The target was pyrroloquinoline quinone biosynthesis protein PqqD from Methylacidiphilum caldifontis, or possibly one domain of it.

Target sequence: MDVEMVNRVEIPDWICYERIDNEIIMVDPTTWQYYKLDNYGAVLWEKLVALKGDVKALKNWVFEHFEADPQQMGKDIDLFIQRLVENGILVKPEVEKNPSFQG

Starting nanobody, numbered sequentially along the chain: QVQLQESGGGLVQSGGSLRLSCAASRNVPRLNDMGWYRQAPGNQRELVASIDDGGNTDYVDSVKGRFTISRDIAENTVYLQMNSLNPEDTAVYYCKGVKKGIGYEKIYWGKGTQVTVSS

A model of the two together, with the target as the first chain:
């Protein structure tokens, strides 16, 4: 399974979420789908919200504040973001409309 | 929109047995954890039994030795064998499934099946 790298995402205002202790409970009110972000995911989410969806800045922040292999942490963050996008919790920004000049 | 479908509930006399099944629809990914919860009128929904990816099980004390959870990983299905039922087991039983990822869980709930144990 390939993990797609994105630099920015949009955070929809229709997702209902609430922090309970160190976790976040999320509900999509249109589907009634429930999600739970564990301690790590909750930290990532809240920082991503504070960074207004800047995934590159989120990765840099994590690399500065956590003691782990930066390459593996980057892959984990990409997978986290990809799964939230697949579930409609995050939205990819509009893709570049211009074709590649190489081809 | 039904992602988990329970079956096997019904009316049974005290001392009897029932077997609940919960199948995930084809668009639900292979679930990491599955389990059964129950809710009697006026009570909070409580865990009855759960089973994880490794086959490790957990049970609420009141059902230990009477209920057995099992799963069919290939069919994305979980079962609850309920023996020696008593009236206090009367409740709506809900299937729960969990897909785990890095930092998150996607949680699936069934609509529930009624189990009624008459004395």
């Amino acid at each position: 399974m390939d993990v797609e790298m994105v630099n920015r995402v949009e955070i929809p205002d229709w997702i209902c979420y609430e922090r309970i202790d160190n976790e976040i409970i999320m509900v999509d009110p249109t589907t009634w789908q429930y999600y739970k972000l564990d301690n790590y995911g909750a930290v990532l989410w809240e920082k991503l919200v504070a960074l207004k969806g800047d995934v590159k800045a989120l990765k840099n922040w994590v690399f500065e504040h956590f003691e782990a292999d930066p390459q593996q942490m980057g892959k984990d963050i990409d997978l986290f973001i990809q799964r939230l996008v697949e579930n409609g919790i995050l939205v990819k920004p509009e893709v570049e409309k211009n074709p590649s000049f190489q081809g | 929109q039904v992602q988990l479908q329970e079956s096997g509930g019904g009316l049974v006399q005290s001392g009897g047995s029932l077997r609940l099944s919960c199948a995930a629809s084809r668009n639900v990914p292979r679930l990491n954890d599955m389990g059964w919860y129950r809710q009697a009128p006026g009570n909070q929904r409580e865990l009855v039994a759960s089973i994880d990816d490794g086959g490790n099980t957990d049970y609420v004390d009141s059902v230990k030795g009477r209920f057995t959870i099992s799963r069919d990983i290939a069919e994305n299905t979980v079962y609850l064998q309920m023996n020696s039922l008593n009236p206090e087991d009367t409740a709506v039983y809900y299937c729960k499934g969990v897909k785990k990822g890095i930092g998150y869980e996607k949680i699936y709930w069934g609509k529930g099946t009624q189990v009624t144990v008459s004395s």

None of these binders was made or tested, and every structure and outcome is a computed prediction.

The first trial introduced Y108K into the binder's CDR3 loop, where Tyr108 only grazed the target's Gln33. Binding was evaluated for Y108K, and the mutation was predicted to hurt it. The variant could not be placed reliably on the target. So faint a contact hardly explained the loss, though the ring may have supported the loop's shape. The starting design remained the baseline, the best design so far.

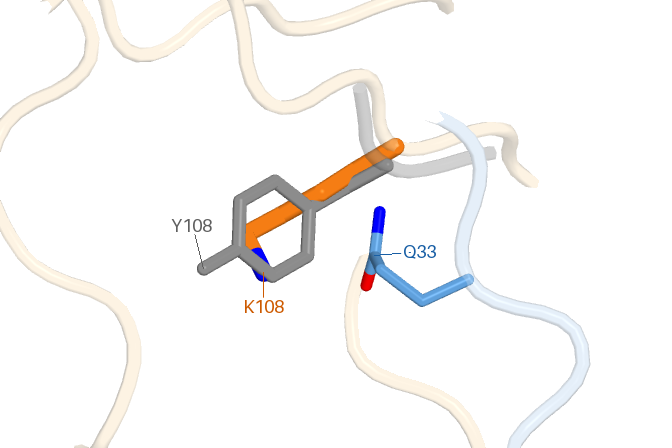
Y108K near the target's Gln33, with the old side chain in gray, the new one in orange and target residues in blue. Here and below, any dashes link polar atoms that lie close in one sampled model; only those that persist from model to model count as bonds in the text.

Trial 2 made G103N, also in CDR3, where Gly103 formed a backbone hydrogen bond with Asp38 in a target loop. In summary, G103N was predicted to be neutral, and it was not kept. Asn103 retained that bond, added another to Asp38 and lay against the target's Asp38, Tyr40 and Phe80. Elsewhere, the binder's Trp109 reached target Tyr34, while its Ile102 and Lys106 lost packing against target Asp76 and Asn87, respectively. Gains and losses may have canceled.

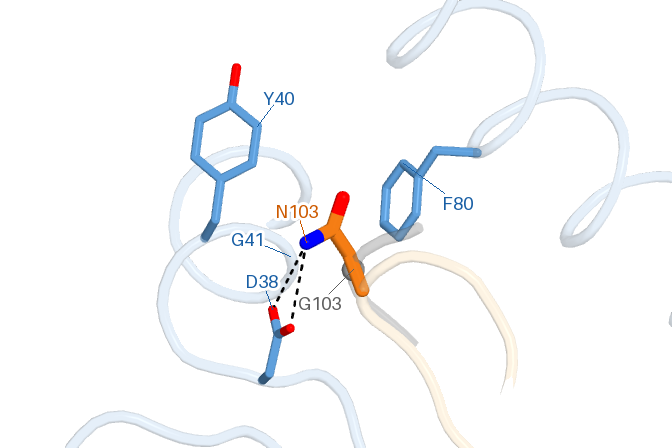
G103N with the target's Asp38, Tyr40, Gly41 and Phe80.

Trial 3 shortened a CDR3 side chain with E105D. Glu105 rested against Lys36 on a target strand, forming both a salt bridge and a backbone hydrogen bond with it. E105D appeared to impair predicted binding severely. No dependable model of the complex emerged. Aspartate keeps the charge but is one carbon shorter, so it may have lacked the reach to pair well with the lysine.

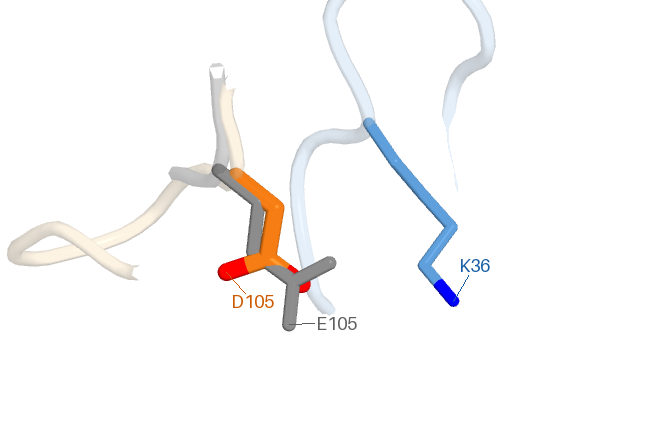
E105D beside the target's Lys36.

Trial 4 replaced the same glutamate, the partner of target Lys36, through E105V. The E105V variant was expected to bind far less strongly. Its position on the target was again uncertain. Valine generally suits strand-like backbones, but it cannot form a salt bridge, which suggested that this position needed both charge and length.

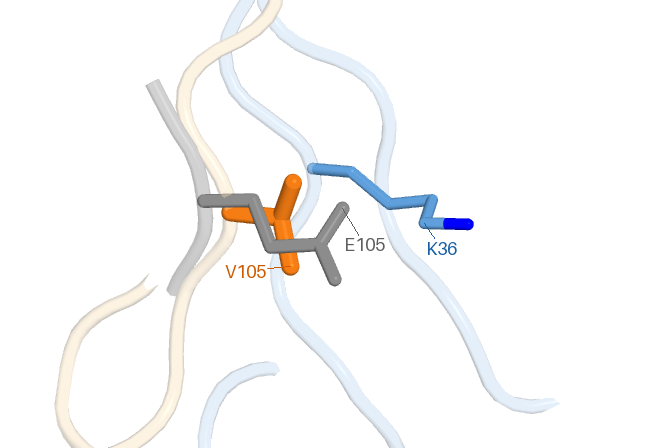
E105V beside the target's Lys36.

Trial 5 made I107N in CDR3. Ile107 lay against the target's Tyr34 and used its backbone to hydrogen-bond with Gln33 and Tyr34. When binding was evaluated, I107N was predicted to hurt it badly. The variant had no trustworthy bound arrangement. Asparagine is polar and less inclined than isoleucine to form strands, so it may have weakened both the nonpolar contact and the backbone pairing.

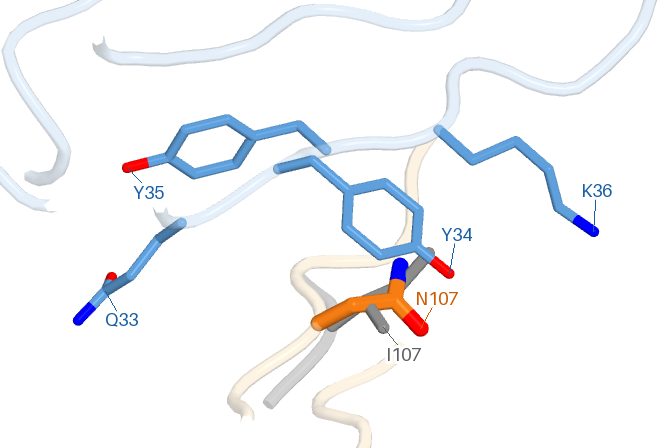
I107N alongside the target's Gln33, Tyr34, Tyr35 and Lys36.

Trial 6 removed a hydroxyl group from CDR3 with Y104F. Tyr104 had leaned on Arg83 in a target helix. Y104F amounted to a predicted improvement and became the baseline. Phe104 kept the Arg83 contact and also met the target's Tyr35, Leu37, Phe80, Leu84, Asn87 and Ile89. The ring seemed to have settled more fully into the largely hydrophobic surface between strand and helix, which plausibly accounted for the gain.

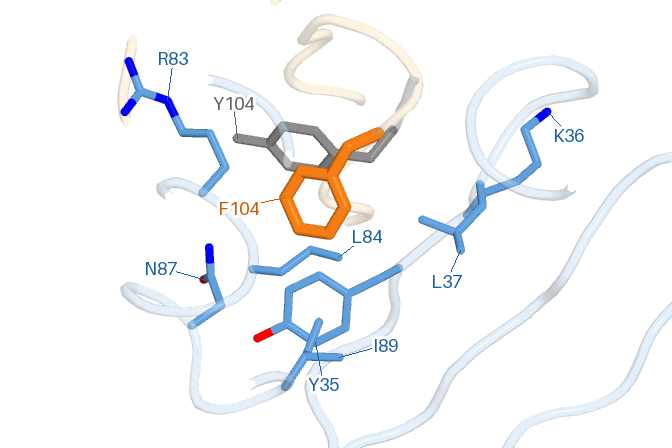
Y104F among the target's Tyr35, Lys36, Leu37, Arg83, Leu84, Asn87 and Ile89.

Trial 7 made G103S on this new baseline, at the glycine whose backbone bonded to target Asp38. G103S appeared to have essentially no effect on predicted binding and was set aside. Ser103 preserved the backbone bond, made a further hydrogen bond to Asp38 and touched target Phe80, while the binder's Ile102 lost contact with target Tyr40. As with asparagine, an extra hydrogen bond brought no net benefit, perhaps because water already satisfies an exposed aspartate well.

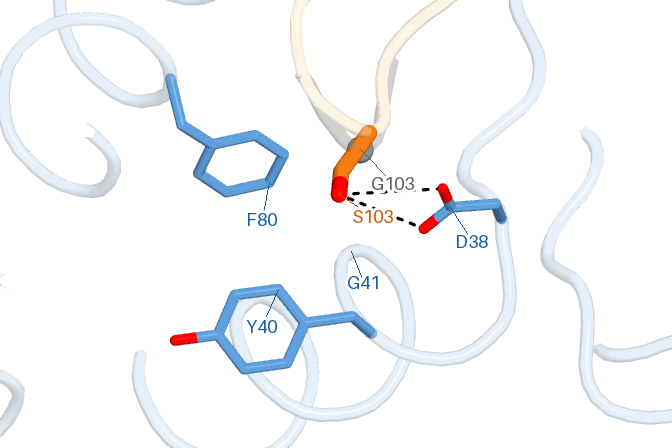
G103S with the target's Asp38, Tyr40, Gly41 and Phe80.

Trial 8 combined G103F and F104Y. Gly103 offered its backbone bond to target Asp38, and Phe104 sat among the target's Tyr35, Leu37, Phe80, Arg83, Leu84, Asn87 and Ile89. The double variant was expected to bind more strongly, and it became the baseline. Phe103 kept the backbone bond and nestled against the target's helical residues Tyr40, Gly41, Leu44, Asp76 and Phe80. The restored Tyr104 contacted Tyr35, Leu37, Phe80 and Arg83. The binder's Ile102 traded target Tyr40 for Phe80, and its Glu105 lost packing against target Lys36 but held the salt bridge.

Because position 104 had reverted, this design differed from the start by G103F alone. Its predicted advantage over the start therefore belonged to Phe103, which probably filled a hollow that glycine had left empty. Whether tyrosine or phenylalanine was its better neighbor went untested.

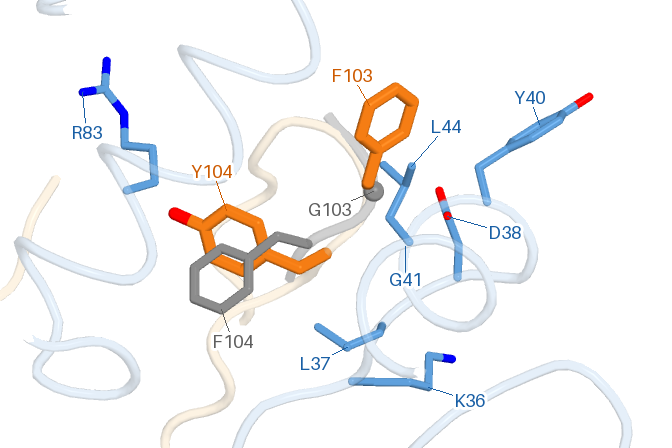
G103F and F104Y with the target's Lys36, Leu37, Asp38, Tyr40, Gly41, Leu44 and Arg83.

Trial 9 paired I102L with E105L. Ile102, in CDR3, rested on the target's Asp76, Leu79 and Phe80, while Glu105 made its salt bridge and backbone bond with Lys36. Binding was evaluated for the pair, which was predicted to hurt it greatly. Leu102 kept Asp76 and Leu79 but lost Phe80. Leu105 retained the backbone bond and lay along Lys36 without pairing with its charge. The missing salt bridge was a likely cause, although this trial alone could not separate the mutations.

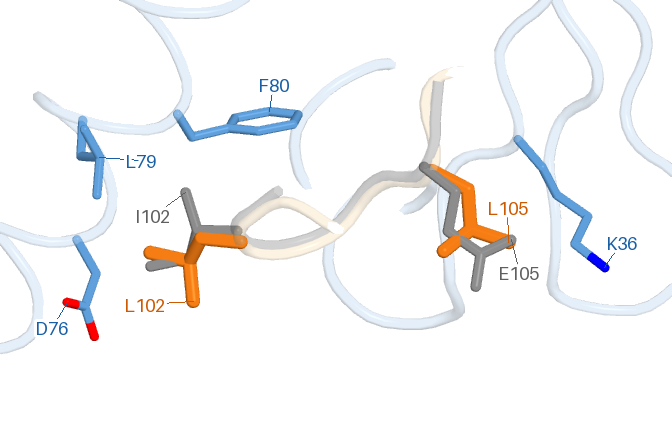
I102L and E105L with the target's Lys36, Asp76, Leu79 and Phe80.

Trial 10 made I102L by itself, replacing the isoleucine that touched target Asp76, Leu79 and Phe80. The computed verdict on I102L was a neutral change, and the baseline stood. Leu102 again contacted Asp76 and Leu79 without reaching Phe80, so that last contact seemed dispensable. This pointed to E105L as the main source of the previous trial's loss.

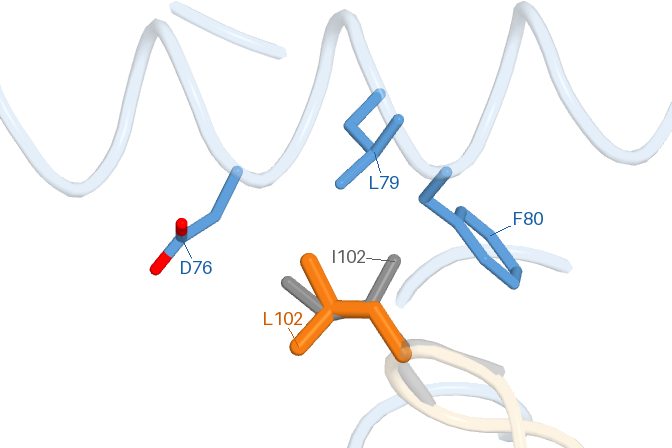
I102L against the target's Asp76, Leu79 and Phe80.

Trial 11 introduced K106T and I107M. Lys106, in CDR3, lay against the target's Gln33 and Tyr35 and hydrogen-bonded to Asn87. Ile107 rested on target Tyr34 and made backbone bonds to Gln33 and Tyr34. Together, the mutations appeared to impair predicted binding severely. Thr106 kept only the Tyr35 contact. Met107 touched Tyr34, Tyr35 and Lys36 and retained the bond to Tyr34, but lost the one to Gln33. The missing links to Gln33 and Asn87 may have loosened this end of the loop, though neither mutation could be blamed individually.

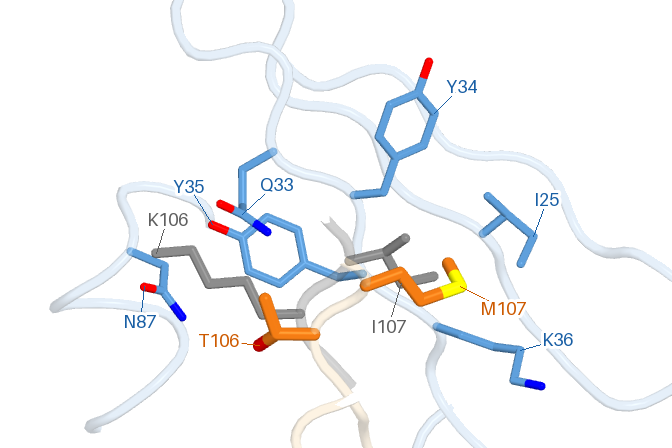
K106T and I107M with the target's Ile25, Gln33, Tyr34, Tyr35, Lys36 and Asn87.

Trial 12 made Y104G, removing the ring that contacted the target's Tyr35, Leu37, Phe80 and Arg83. The Y104G variant was expected to bind much less strongly. Gly104 merely brushed the target strand and loop from Tyr35 to Asp38. The binder's Ile107 also lost its bond to target Gln33 and its packing on Tyr34. New contacts from binder Glu105 to target Lys36 and from binder Lys106 to target Gln33 did not compensate. The ring probably both covered hydrophobic surface and steadied its neighbors.

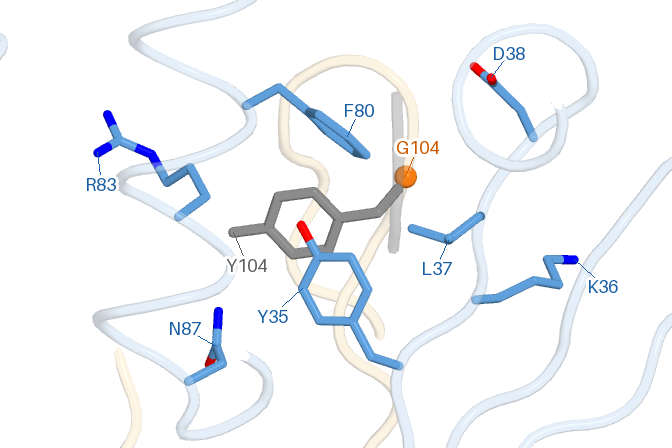
Y104G with the target's Tyr35, Lys36, Leu37, Asp38, Phe80, Arg83 and Asn87.

Trial 13 joined E105Q with K106Y. Glu105 paired with target Lys36, and Lys106 contacted target Gln33, Tyr35 and Asn87. On evaluation, these mutations were predicted to hurt binding badly. The modelling gave no reliable placement, so new contacts could not be assigned. Glutamine has glutamate's length without its charge, which fitted the other losses at position 105, but the bulky Tyr106 could also have been responsible.

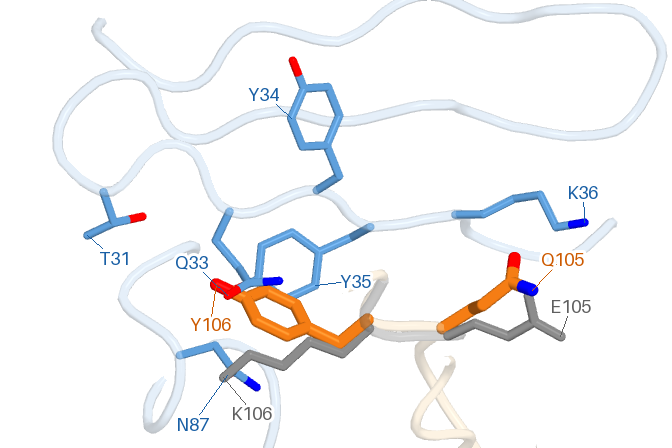
E105Q and K106Y, laid onto the baseline's pose, with the target's Thr31, Gln33, Tyr34, Tyr35, Lys36 and Asn87.

Trial 14 made I102M and E105M, replacing the isoleucine on target Asp76, Leu79 and Phe80 and the glutamate paired with target Lys36. In sum, the pair was a large predicted setback. Met102 touched Asp76 and Leu79, while Met105 kept the backbone bond and ran alongside Lys36. These contacts mirrored those of the double leucine variant, so the lost salt bridge was again the likelier cause, although I102M was never tried alone.

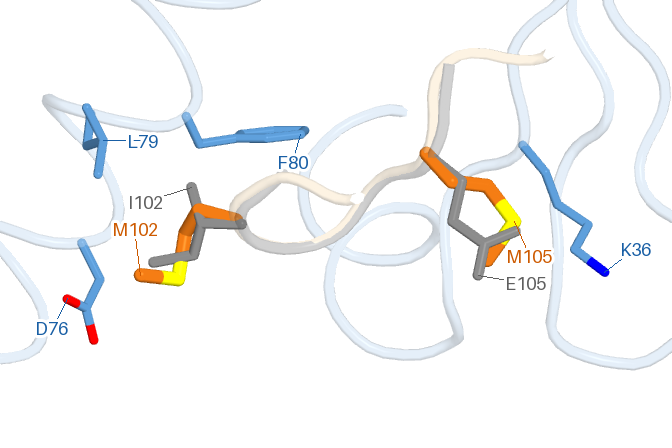
I102M and E105M with the target's Lys36, Asp76, Leu79 and Phe80.

Trial 15 made F103M. Phe103 bonded through its backbone to target Asp38 and fitted against Tyr40, Gly41, Leu44, Asp76 and Phe80. F103M appeared to impair predicted binding. Met103 reached all the same residues, and only the seemingly dispensable contact between binder Ile102 and target Phe80 disappeared. The contacts thus did little to explain the result. A flexible methionine may have filled the hollow less snugly than a flat, rigid ring.

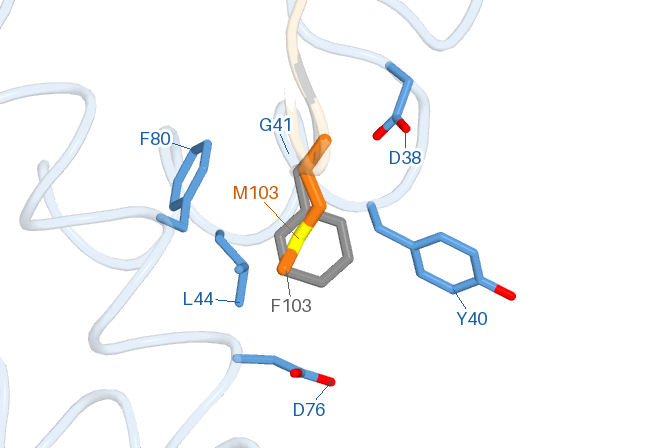
F103M among the target's Asp38, Tyr40, Gly41, Leu44, Asp76 and Phe80.

Trial 16 made F103L, again replacing the ring lodged among target Tyr40, Gly41, Leu44, Asp76 and Phe80. The F103L variant was expected to bind far less strongly. Leu103 held the backbone bond to target Asp38, but its side chain met only Phe80. Hydrophobicity alone seemed insufficient, as the shorter, branched leucine apparently could not extend as far as methionine or phenylalanine.

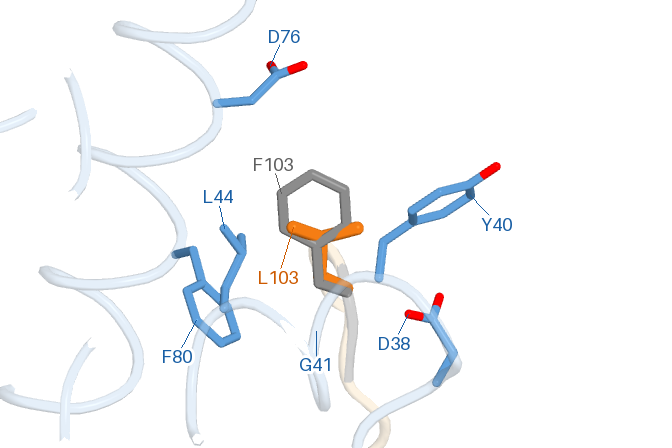
F103L among the target's Asp38, Tyr40, Gly41, Leu44, Asp76 and Phe80.

Trial 17 combined I102N and I107W. Ile102 rested on target Asp76, Leu79 and Phe80, and Ile107 lay on target Tyr34 with backbone bonds to Gln33 and Tyr34. Binding was evaluated for the combination, which was predicted to hurt it. Asn102 exchanged its packing for a hydrogen bond to Asp76. Trp107 contacted the target's Ile25, Tyr34 and Lys36 and kept the bond to Tyr34 but not to Gln33, while binder Glu105 regained packing against Lys36. Either the lost nonpolar contact at 102 or the lost bond at 107 could have outweighed the gains.

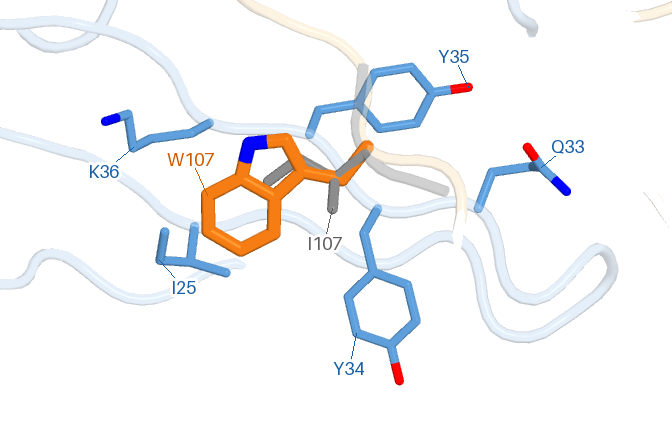
I107W with the target's Ile25, Gln33, Tyr34, Tyr35 and Lys36.

The best design overall was the one from trial 8, carrying G103F as its only net mutation. It was predicted to bind far better than the start, with moderate confidence in the modelled interface.

Final sequence: QVQLQESGGGLVQSGGSLRLSCAASRNVPRLNDMGWYRQAPGNQRELVASIDDGGNTDYVDSVKGRFTISRDIAENTVYLQMNSLNPEDTAVYYCKGVKKGIFYEKIYWGKGTQVTVSS

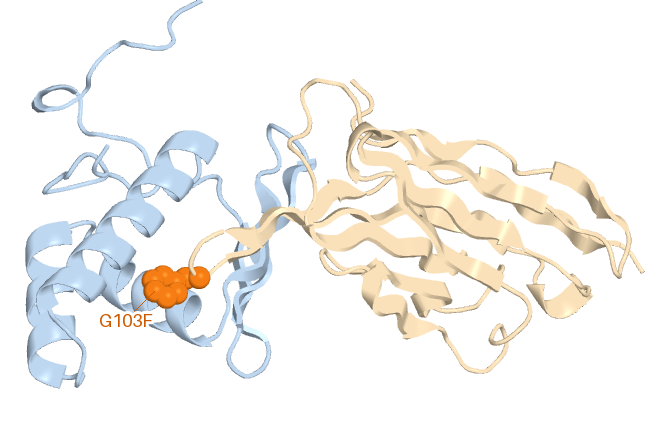
The whole final complex, with the target in pale blue, the binder in pale orange and the side chain that differs from the start as orange spheres.

For this target, the predictions favored a CDR3 whose residues 102 to 107 ran along the target's Gln33 to Asp38, hydrogen-bonding through the backbone and presenting hydrophobic side chains to the nearby helices. Position 103 did best with phenylalanine, set among target Tyr40, Gly41, Leu44 and Phe80. Small polar residues there were no better than glycine, and methionine and especially leucine fell short of the ring. Position 104 called for an aromatic residue, tyrosine or phenylalanine, against target Tyr35, Leu37, Phe80 and Arg83. Position 105 favored glutamate opposite target Lys36, and every variant that replaced it, even with aspartate, fared far worse.

Position 102 accepted isoleucine or leucine against target Leu79. Lys106 and Ile107 were best retained, although the evidence for Lys106 came only from paired mutations, and Tyr108 was preferable to lysine despite its slight contact. The predictions argued against removing either aromatic anchor, breaking the salt bridge or putting asparagine at 107.